# Changing a minibinder against an alphaproteobacterial regulator

The target was a probable transcriptional regulator from Alphaproteobacteria: MNLSPGLFGKPNGPVNGSGDTLTPFKHQLPEHPMVPFFVMIKCQLGKTYQVADAIADAEIASEVYSTSGDYDLLVKFYVEDGSDIGHFVNEKVHPIDGIQDTKTIITFKAF

The starting binder had 65 residues: SNYEIVVVIREYPPETPEEEIKRDVREIIEEYRRMGFRVKELAAGRDEDKGTIIVIIILERRRPQ

Predicted starting complex, target first:
Amino acid sequence: MNLSPGLFGKPNGPVNGSGDTLTPFKHQLPEHPMVPFFVMIKCQLGKTYQVADAIADAEIASEVYSTSGDYDLLVKFYVEDGSDIGHFVNEKVHPIDGIQDTKTIITFKAF
Amino acid sequence: SNYEIVVVIREYPPETPEEEIKRDVREIIEEYRRMGFRVKELAAGRDEDKGTIIVIIILERRRPQ
């Protein structure tokens, strides 16, 4: 099982550096800002490694951590700002065999 | 990986005062620092369904050779 953080999904949105000549002197804003969120995953008994491997193989997560307590995994995702996070989780995470339950954590900076 | 990772997740009722959460989080971080860890990431958010406050503390220390 590979529990190391994934290297894909970093915010480095599509770069059209070829000449938006309509921008007379510089590009100062990212085109597709990426925002993080977390999902805590409770796995069926004996399935934690299988679930973690499936997440790693799908290349959808930046980081996967094992946890203790009521949940078994903490997974960090990046999505484009404004994306439907609920839809992402329903479509990309919930179908993975071995998941019993998930908890989606919408992050904020004020802490 | 050369690092040992610990993940600490704390959940608080939605109305928990910020200063109470900060104090609790500081105590947790101090305990792990005494064991040689440093904070890799500190994040806060809300449970999408219940609205409870979730604090995620990711700590790391170098593994011995």
């Amino acid at each position: 099982m590979n529990l190391s953080p994934g290297l894909f999904g970093k915010p480095n949105g599509p770069v059209n550096g070829s000449g938006d000549t309509l921008t007379p002197f510089k590009h100062q804003l990212p085109e597709h800002p990426m925002v993080p969120f977390f999902v805590m995953i409770k796995c069926q008994l004996g399935k934690t490694y299988q679930v973690a491997d499936a997440i790693a193989d799908a290349e959808i997560a930046s980081e996967v951590y094992s946890t203790s307590g009521d949940y078994d995994l903490l997974v960090k995702f990046y999505v484009e700002d404004g994306s439907d996070i609920g839809h992402f989780v329903n479509e990309k995470v919930h179908p993975i065999d071995g998941i019993q339950d998930t908890k989606t954590i919408i992050t904020f900076k004020a802490f | 990986s050369n690092y040992e990772i610990v993940v600490v997740i704390r959940e608080y009722p939605p109305e928990t005062p910020e200063e109470e959460i900060k104090r609790d989080v500081r105590e947790i971080i101090e305990e792990y620092r005494r064991m040689g860890f440093r904070v890799k990431e500190l994040a806060a958010g809300r449970d999408e369904d219940k609205g409870t406050i979730i604090v995620i503390i990711i700590l790391e220390r170098r593994r011995p050779q």

The site lay mostly on the target's β-strands. It offered aromatic and aliphatic side chains (Phe38, Met40, Tyr65, Leu74 and Ile105), charged ones (Glu63, Lys76 and Lys103), and a terminal loop bearing Phe108 and Phe111. The binder's second strand and the loop after it formed backbone hydrogen bonds with target Thr104, Ile106 and Phe108.

All structures and outcomes here were computed from models of the interface, not measured. Each design was made from, and compared with, the best so far, called the reference.

## K50D

K50D was predicted to be neutral, and the starting design remained the reference. Lys50, in a binder loop, had sat near the like-charged target Lys103. Aspartate removed that pairing but found no steady partner, and the binder shifted. The repulsion may have cost little to begin with.

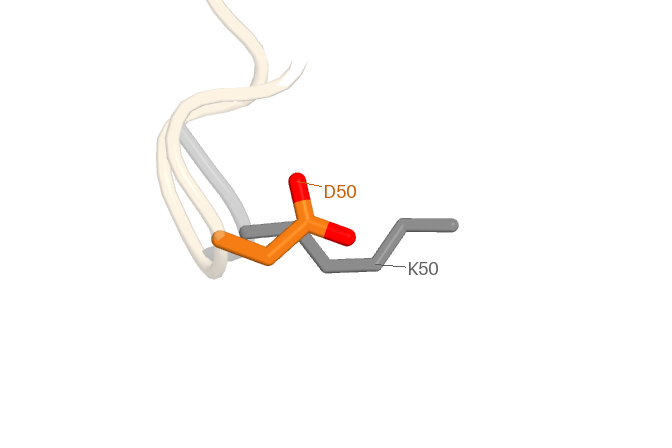
K50D, with the old binder laid onto the new pose, the old side chain gray and the new orange; target residues, blue in close-ups, are too distant to appear. Throughout, dashed lines are the polar contacts of just the one model drawn; a bond that most other predictions lack is treated as absent in the text.

## I54E

I54E ranked worse and was dropped. On the binder's third strand, Ile54 had rested against target Ile105. Glutamate kept that contact and added a salt bridge to target Lys103. Placing a carboxylate against a hydrophobic neighbour probably cost more in lost hydration than the bridge returned.

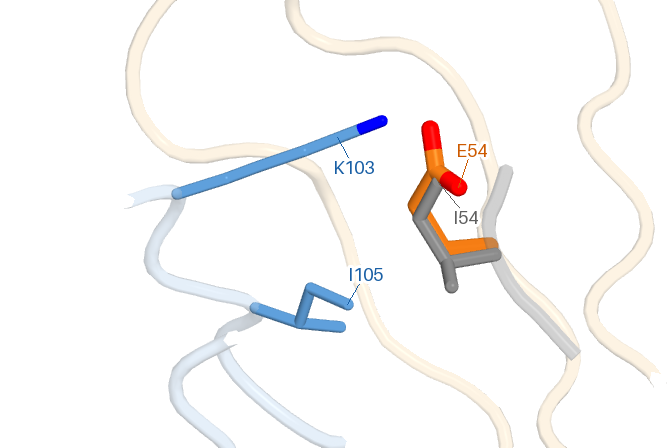
I54E beside target Lys103 and Ile105.

## V7W+K22I

V7W+K22I was predicted to weaken binding greatly. Val7, on the binder's first strand, had lain against target Tyr65 and Thr67. Tryptophan kept Tyr65, lost Thr67 and reached target Gly17 through Gly19, with a backbone hydrogen bond to Gly17. In the binder's helix, Ile22 engaged target Phe111, which lysine had only grazed. The pose shifted, perhaps to accommodate the bulky indole, but neither change was tested alone.

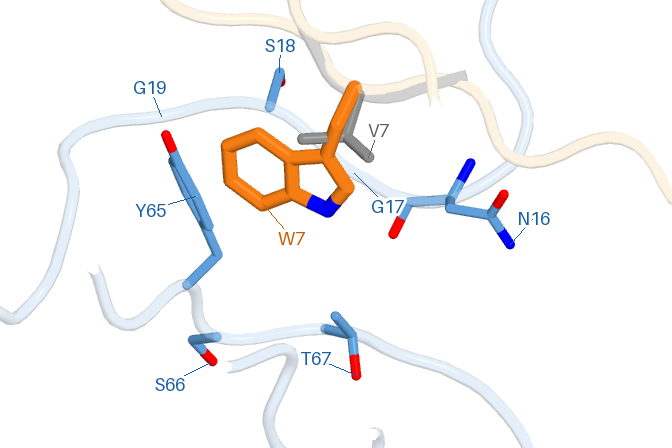
V7W near target Gly17, Ser18, Gly19, Tyr65 and Thr67, with the old binder laid onto the new pose.

## L42E

L42E left the ranking about the same and was not kept. Leu42, on the binder's second strand, had leaned on target Phe111, whereas glutamate hardly reached the ring. That particular hydrophobic contact therefore seemed dispensable in this background.

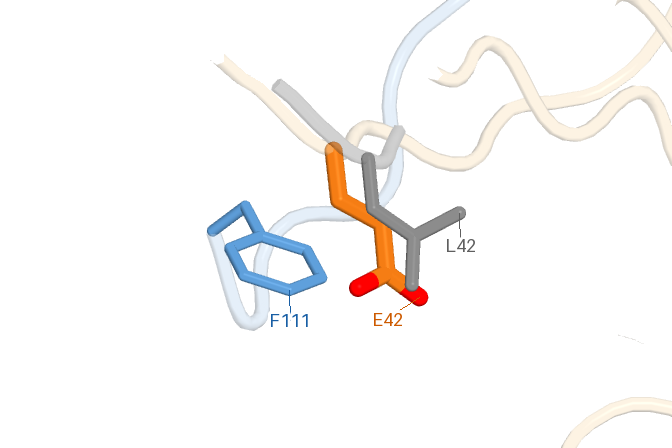
L42E beside target Phe111.

## E18K+R46S

E18K+R46S ranked better and became the reference. In the binder's helix, Glu18 had brushed target Phe111, while Lys18 had no steady contact. On the second strand, Ser46 preserved arginine's backbone hydrogen bond to target Ile106 and its contact with Phe108. The pose shifted, and target Lys103 lost both its salt bridge with binder Asp47 and its proximity to binder Lys50. These contacts did not clearly explain the gain.

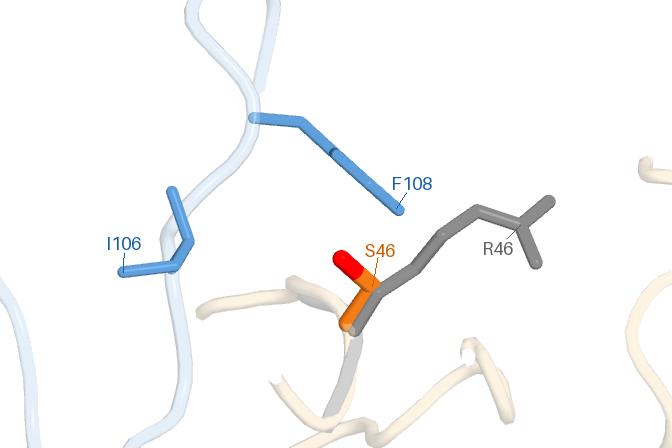
R46S with target Ile106 and Phe108.

## A43T+S46R

Predicted affinity was higher with A43T+S46R, so the reference now carried E18K and A43T, with Arg46 restored. On the binder's second strand, Ala43 had touched only target Phe38; threonine also reached Thr107, plausibly filling spare room with a branched side chain well suited to strands. Binder position 46 kept its contacts, Asp47 and Lys50 regained their pairings with target Lys103, and binder Glu48 picked up target Ile106. Either change could have contributed.

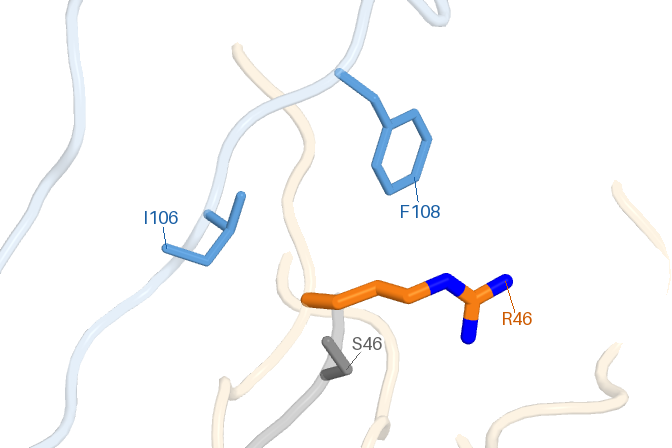
S46R with target Ile106 and Phe108.

## E41K+E48D

E41K+E48D was predicted to be deleterious. Glu41, on the binder's second strand, had formed a salt bridge with target Lys76 while lying near Glu63. Lysine reversed this, bridging to Glu63 and facing the like charge of Lys76, and binder Lys40 lost its hydrogen bond to target Tyr65. In the binder's loop, Asp48 retained glutamate's contacts. The visible disruption centred on position 41, although a cost from the shorter Asp48 remained possible.

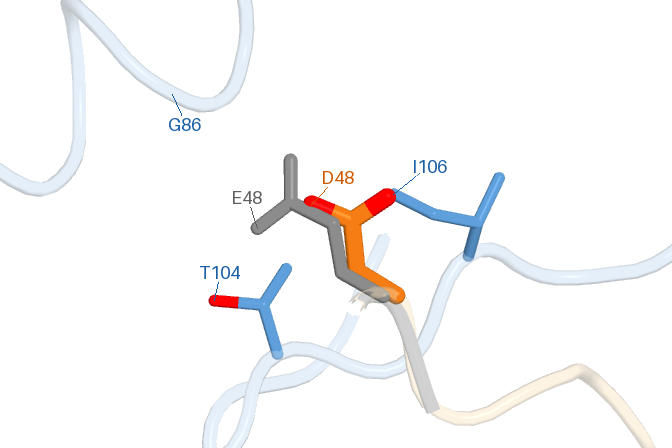
E48D among target Gly86, Thr104 and Ile106.

## E48M

With E48M, predicted affinity was essentially unchanged, and the reference stood. Methionine kept the binder loop's backbone hydrogen bond to target Thr104, still lay against Thr104 and Ile106, and extended to Gly86. A backbone bond needs no particular side chain, which may explain the tolerance.

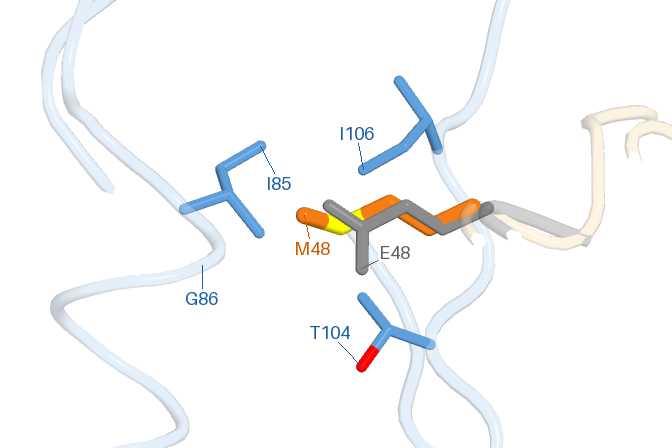
E48M among target Ile85, Gly86, Thr104 and Ile106.

## Y3S

Y3S was predicted to be neutral and was not carried forward. Neither tyrosine nor serine at this early position in the binder's first strand made a lasting contact, so removing the ring apparently took nothing from the interface.

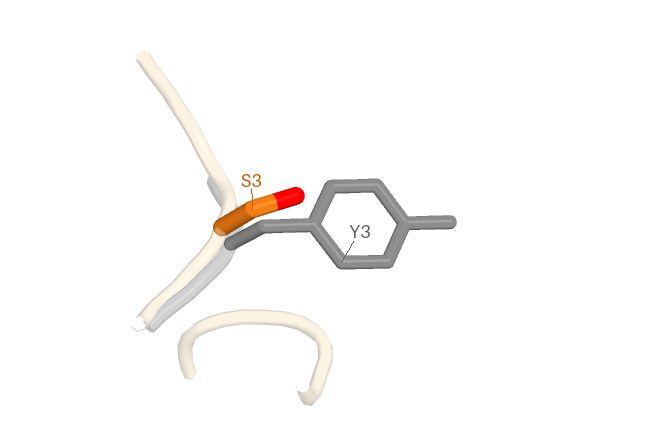
Y3S, with no target residue near enough to be drawn.

## I9V+E48I

I9V+E48I ranked level with the reference, which stayed. On the binder's first strand, the shorter Val9 kept target Met40 but lost Leu74, while Ile48 preserved the loop's contacts. Elsewhere, binder Ile56 gained target Ile105 and binder Leu42 lost target Phe111. These differences may have been minor or may have cancelled.

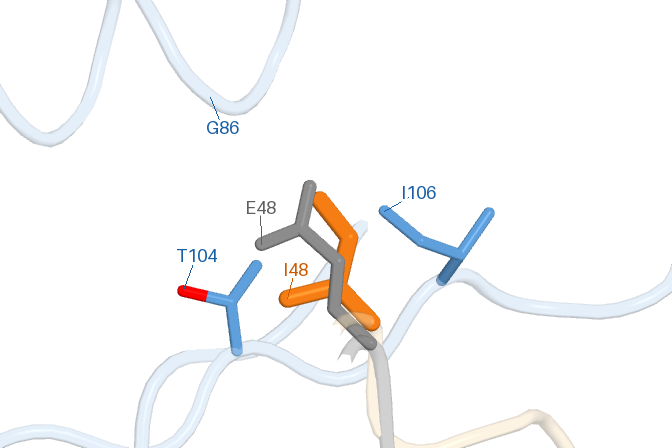
E48I among target Gly86, Thr104 and Ile106.

## Y3E+T43A

Y3E+T43A was predicted to weaken binding. Binder position 3 still had no steady partner, and Ala43 kept target Phe38 but gave up Thr107; binder Val25 meanwhile gained contact with target Phe111. Since serine had been tolerated at position 3, losing threonine seemed the likelier cause, though the added charge was not tested separately.

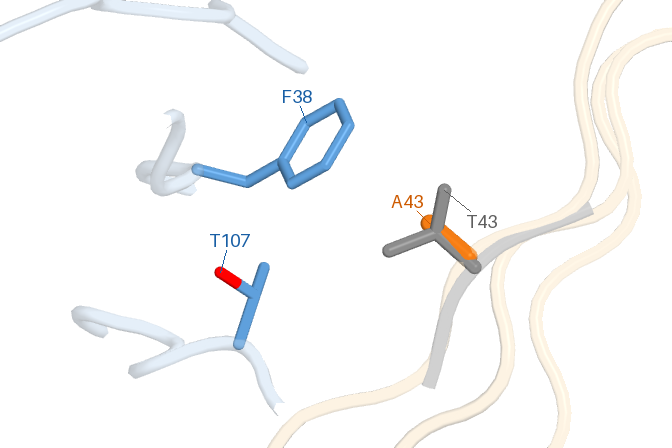
T43A beside target Phe38 and Thr107.

## A44V+I56T

A44V+I56T ranked far worse. On the binder's second strand, Val44 retained alanine's backbone hydrogen bond to target Phe108 and its contacts with Phe108 and Phe111. On the third, Ile56 had nestled against target Phe38 and Leu74, but threonine merely skimmed Leu74. The binder shifted, and its Leu42 left target Phe111. Crowding at 44, poorer hydrophobic cover at 56, or both could account for the drop.

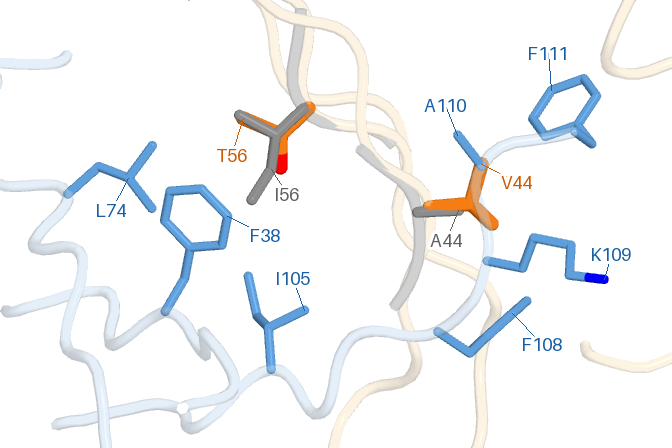
A44V+I56T with target residues including Phe38, Leu74, Phe108 and Phe111.

## E41K+A44D

Predicted affinity was much lower for E41K+A44D. Binder Lys41 again bridged to target Glu63 while sitting near Lys76. Binder Asp44 lost the backbone hydrogen bond to target Phe108 and the close fit against Phe108 and Phe111. In the shifted pose, binder Leu42 and Val55 also left Phe111, and binder Lys40 lost its hydrogen bond to target Tyr65. The fall exceeded that of E41K+E48D, suggesting that a carboxylate suited this aromatic niche poorly.

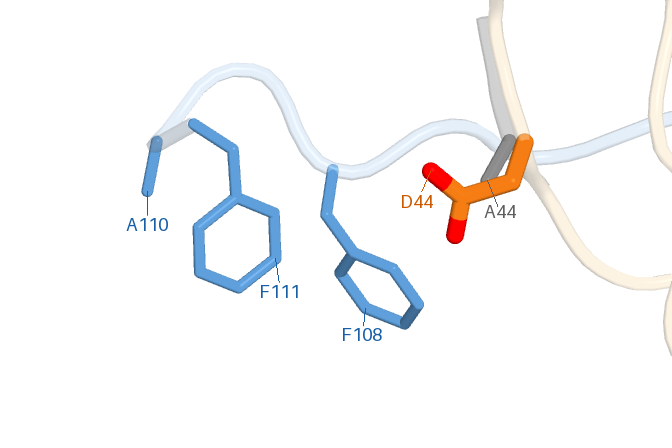
A44D near target Phe108, Ala110 and Phe111.

## T43A+R46I

T43A+R46I was predicted to be deleterious. Binder Ile46 maintained the backbone bond to target Ile106 and the contact with Phe108, but binder Ala43 lost target Thr107, and binder Glu48 slipped off target Ile106. Both designs that reverted Thr43 had now ranked worse, supporting its value without isolating it.

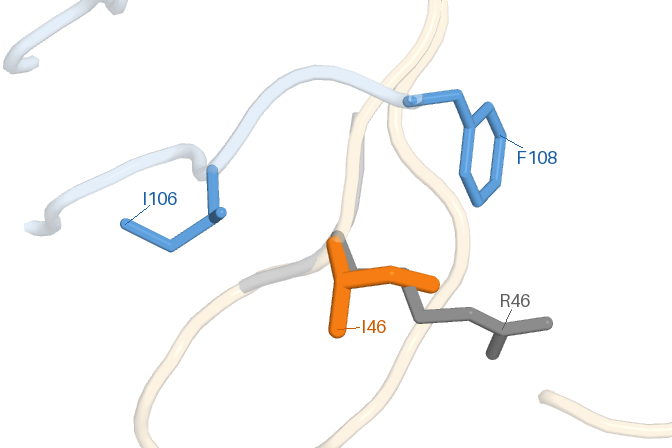
R46I with target Ile106 and Phe108.

## V6L

V6L made no appreciable difference to the ranking and was set aside. Neither residue held a steady target contact. Side chains alternate faces along a strand, so binder position 6 probably pointed away from the surface that its neighbours Ile5 and Val7 presented to target Tyr65.

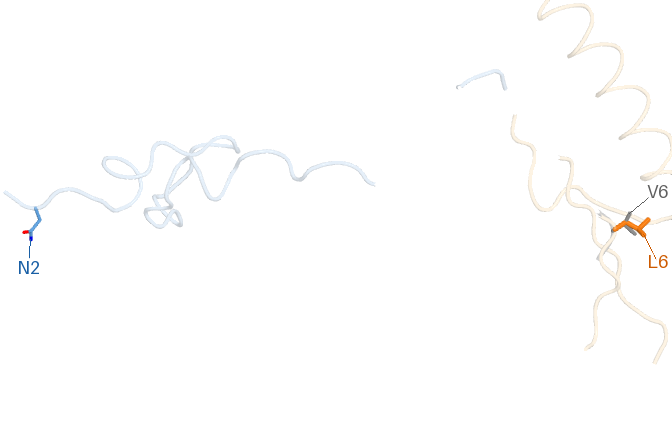
V6L with target Asn2.

## V7I+E41Y

V7I+E41Y was predicted to be strongly deleterious. Binder Ile7 met target Tyr65 and Thr67 as valine had. Binder Tyr41 reached target Phe38 but replaced the salt bridge to Lys76 with a hydrogen bond, and binder Lys40 again lost its bond to target Tyr65. The lost charge pairing, extra bulk at position 7, or both may have been responsible.

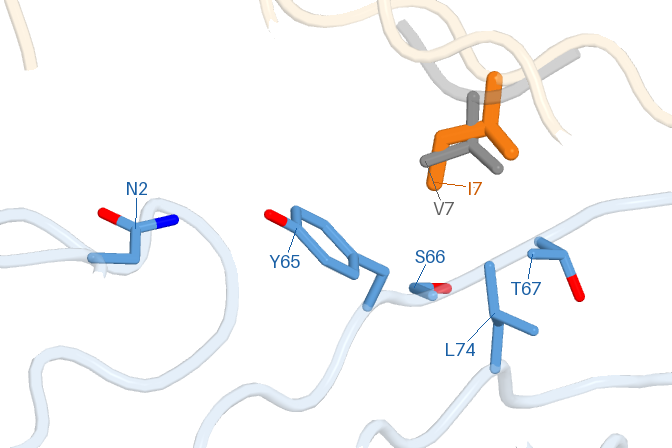
V7I with target residues including Tyr65, Ser66, Thr67 and Leu74.

## V25A

V25A was predicted to strengthen binding and joined the reference. In the binder's helix, Val25 had made only glancing contact with target Phe111 in the previous reference, whereas alanine sat against the ring. Binder Glu41 also gained target Phe38, and binder Ile53 gained target Phe108. The smaller side chain plausibly let the surfaces settle closer together.

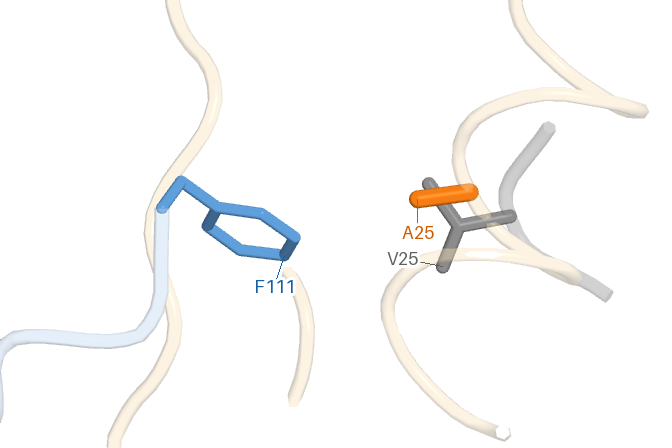
V25A beside target Phe111.

## D47Y+I56Y

D47Y+I56Y ranked far worse than the new reference. On the binder's second strand, Tyr47 touched target Lys103 and Ile105 but lacked aspartate's salt bridge. Binder Tyr56 kept target Phe38 and Leu74 and added Ile105. Target Lys103 also lost its bridge to binder Glu11 and its like-charge pairing with binder Lys50, while binder Glu41 left target Phe38. The large rings may have crowded the interface at the expense of its salt bridges.

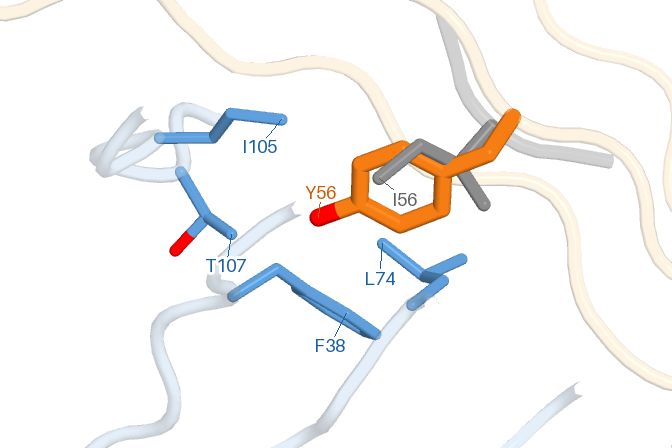
I56Y among target Phe38, Leu74, Ile105 and Thr107.

## L42V+I58L

L42V+I58L lowered predicted affinity. Binder Val42 no longer reached target Phe111, while Leu58, on the third strand, kept isoleucine's contact with target Tyr65. Phe111 gained binder Lys18 but lost binder Ala25 and Val55, and binder Glu41 left target Phe38. Because L42E had been neutral, this wider rearrangement or the altered shape at 58 seemed a better explanation than the missing leucine contact alone.

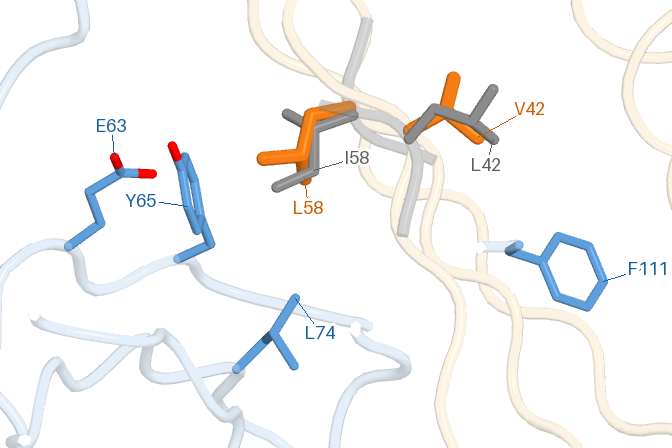
L42V+I58L with target Glu63, Tyr65, Leu74 and Phe111.

## E18K+A43T+V25A

The best design overall carried E18K+A43T+V25A and ranked far better than the start, with a confidently predicted interface: SNYEIVVVIREYPPETPKEEIKRDAREIIEEYRRMGFRVKELTAGRDEDKGTIIVIIILERRRPQ

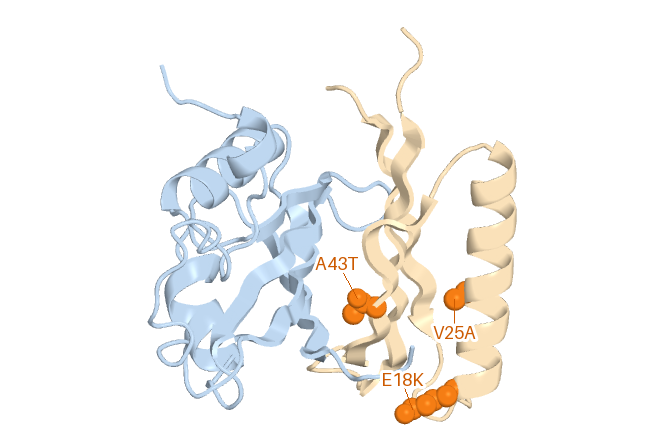
The final complex, with the target pale blue, the binder pale orange and the side chains that differ from the start as orange spheres.

## What the target wanted from a binder

The predictions favored a binder whose backbone at positions 44, 46 and 48 paired with target Phe108, Ile106 and Thr104. The bonds at 46 and 48 survived every side chain tried, whereas designs replacing Ala44 with a larger or charged residue fared badly. Beside this pairing, the preferred surface was compact and aliphatic: binder Ile5, Val7 and Ile58 on target Tyr65, binder Ile9 on target Met40, binder Ile54 on target Ile105, and binder Ile56 on target Phe38 and Leu74. Threonine at 43 appeared to suit target Phe38 and Thr107, and a small alanine at 25 suited target Phe111. Binder Lys18 was retained without a clear interface role.

The favored designs also kept binder Glu41 opposite target Lys76, and the best had binder Glu11 and Asp47 opposite target Lys103. The predictions argued against glutamate at 54 and, on the less direct evidence of paired changes, against extra bulk at 7, polar or aromatic replacements at 56, and removing the acids at 41 or 47. Added contacts alone were a poor guide; a close fit that preserved the backbone pairing and suitable charge partners generally ranked higher.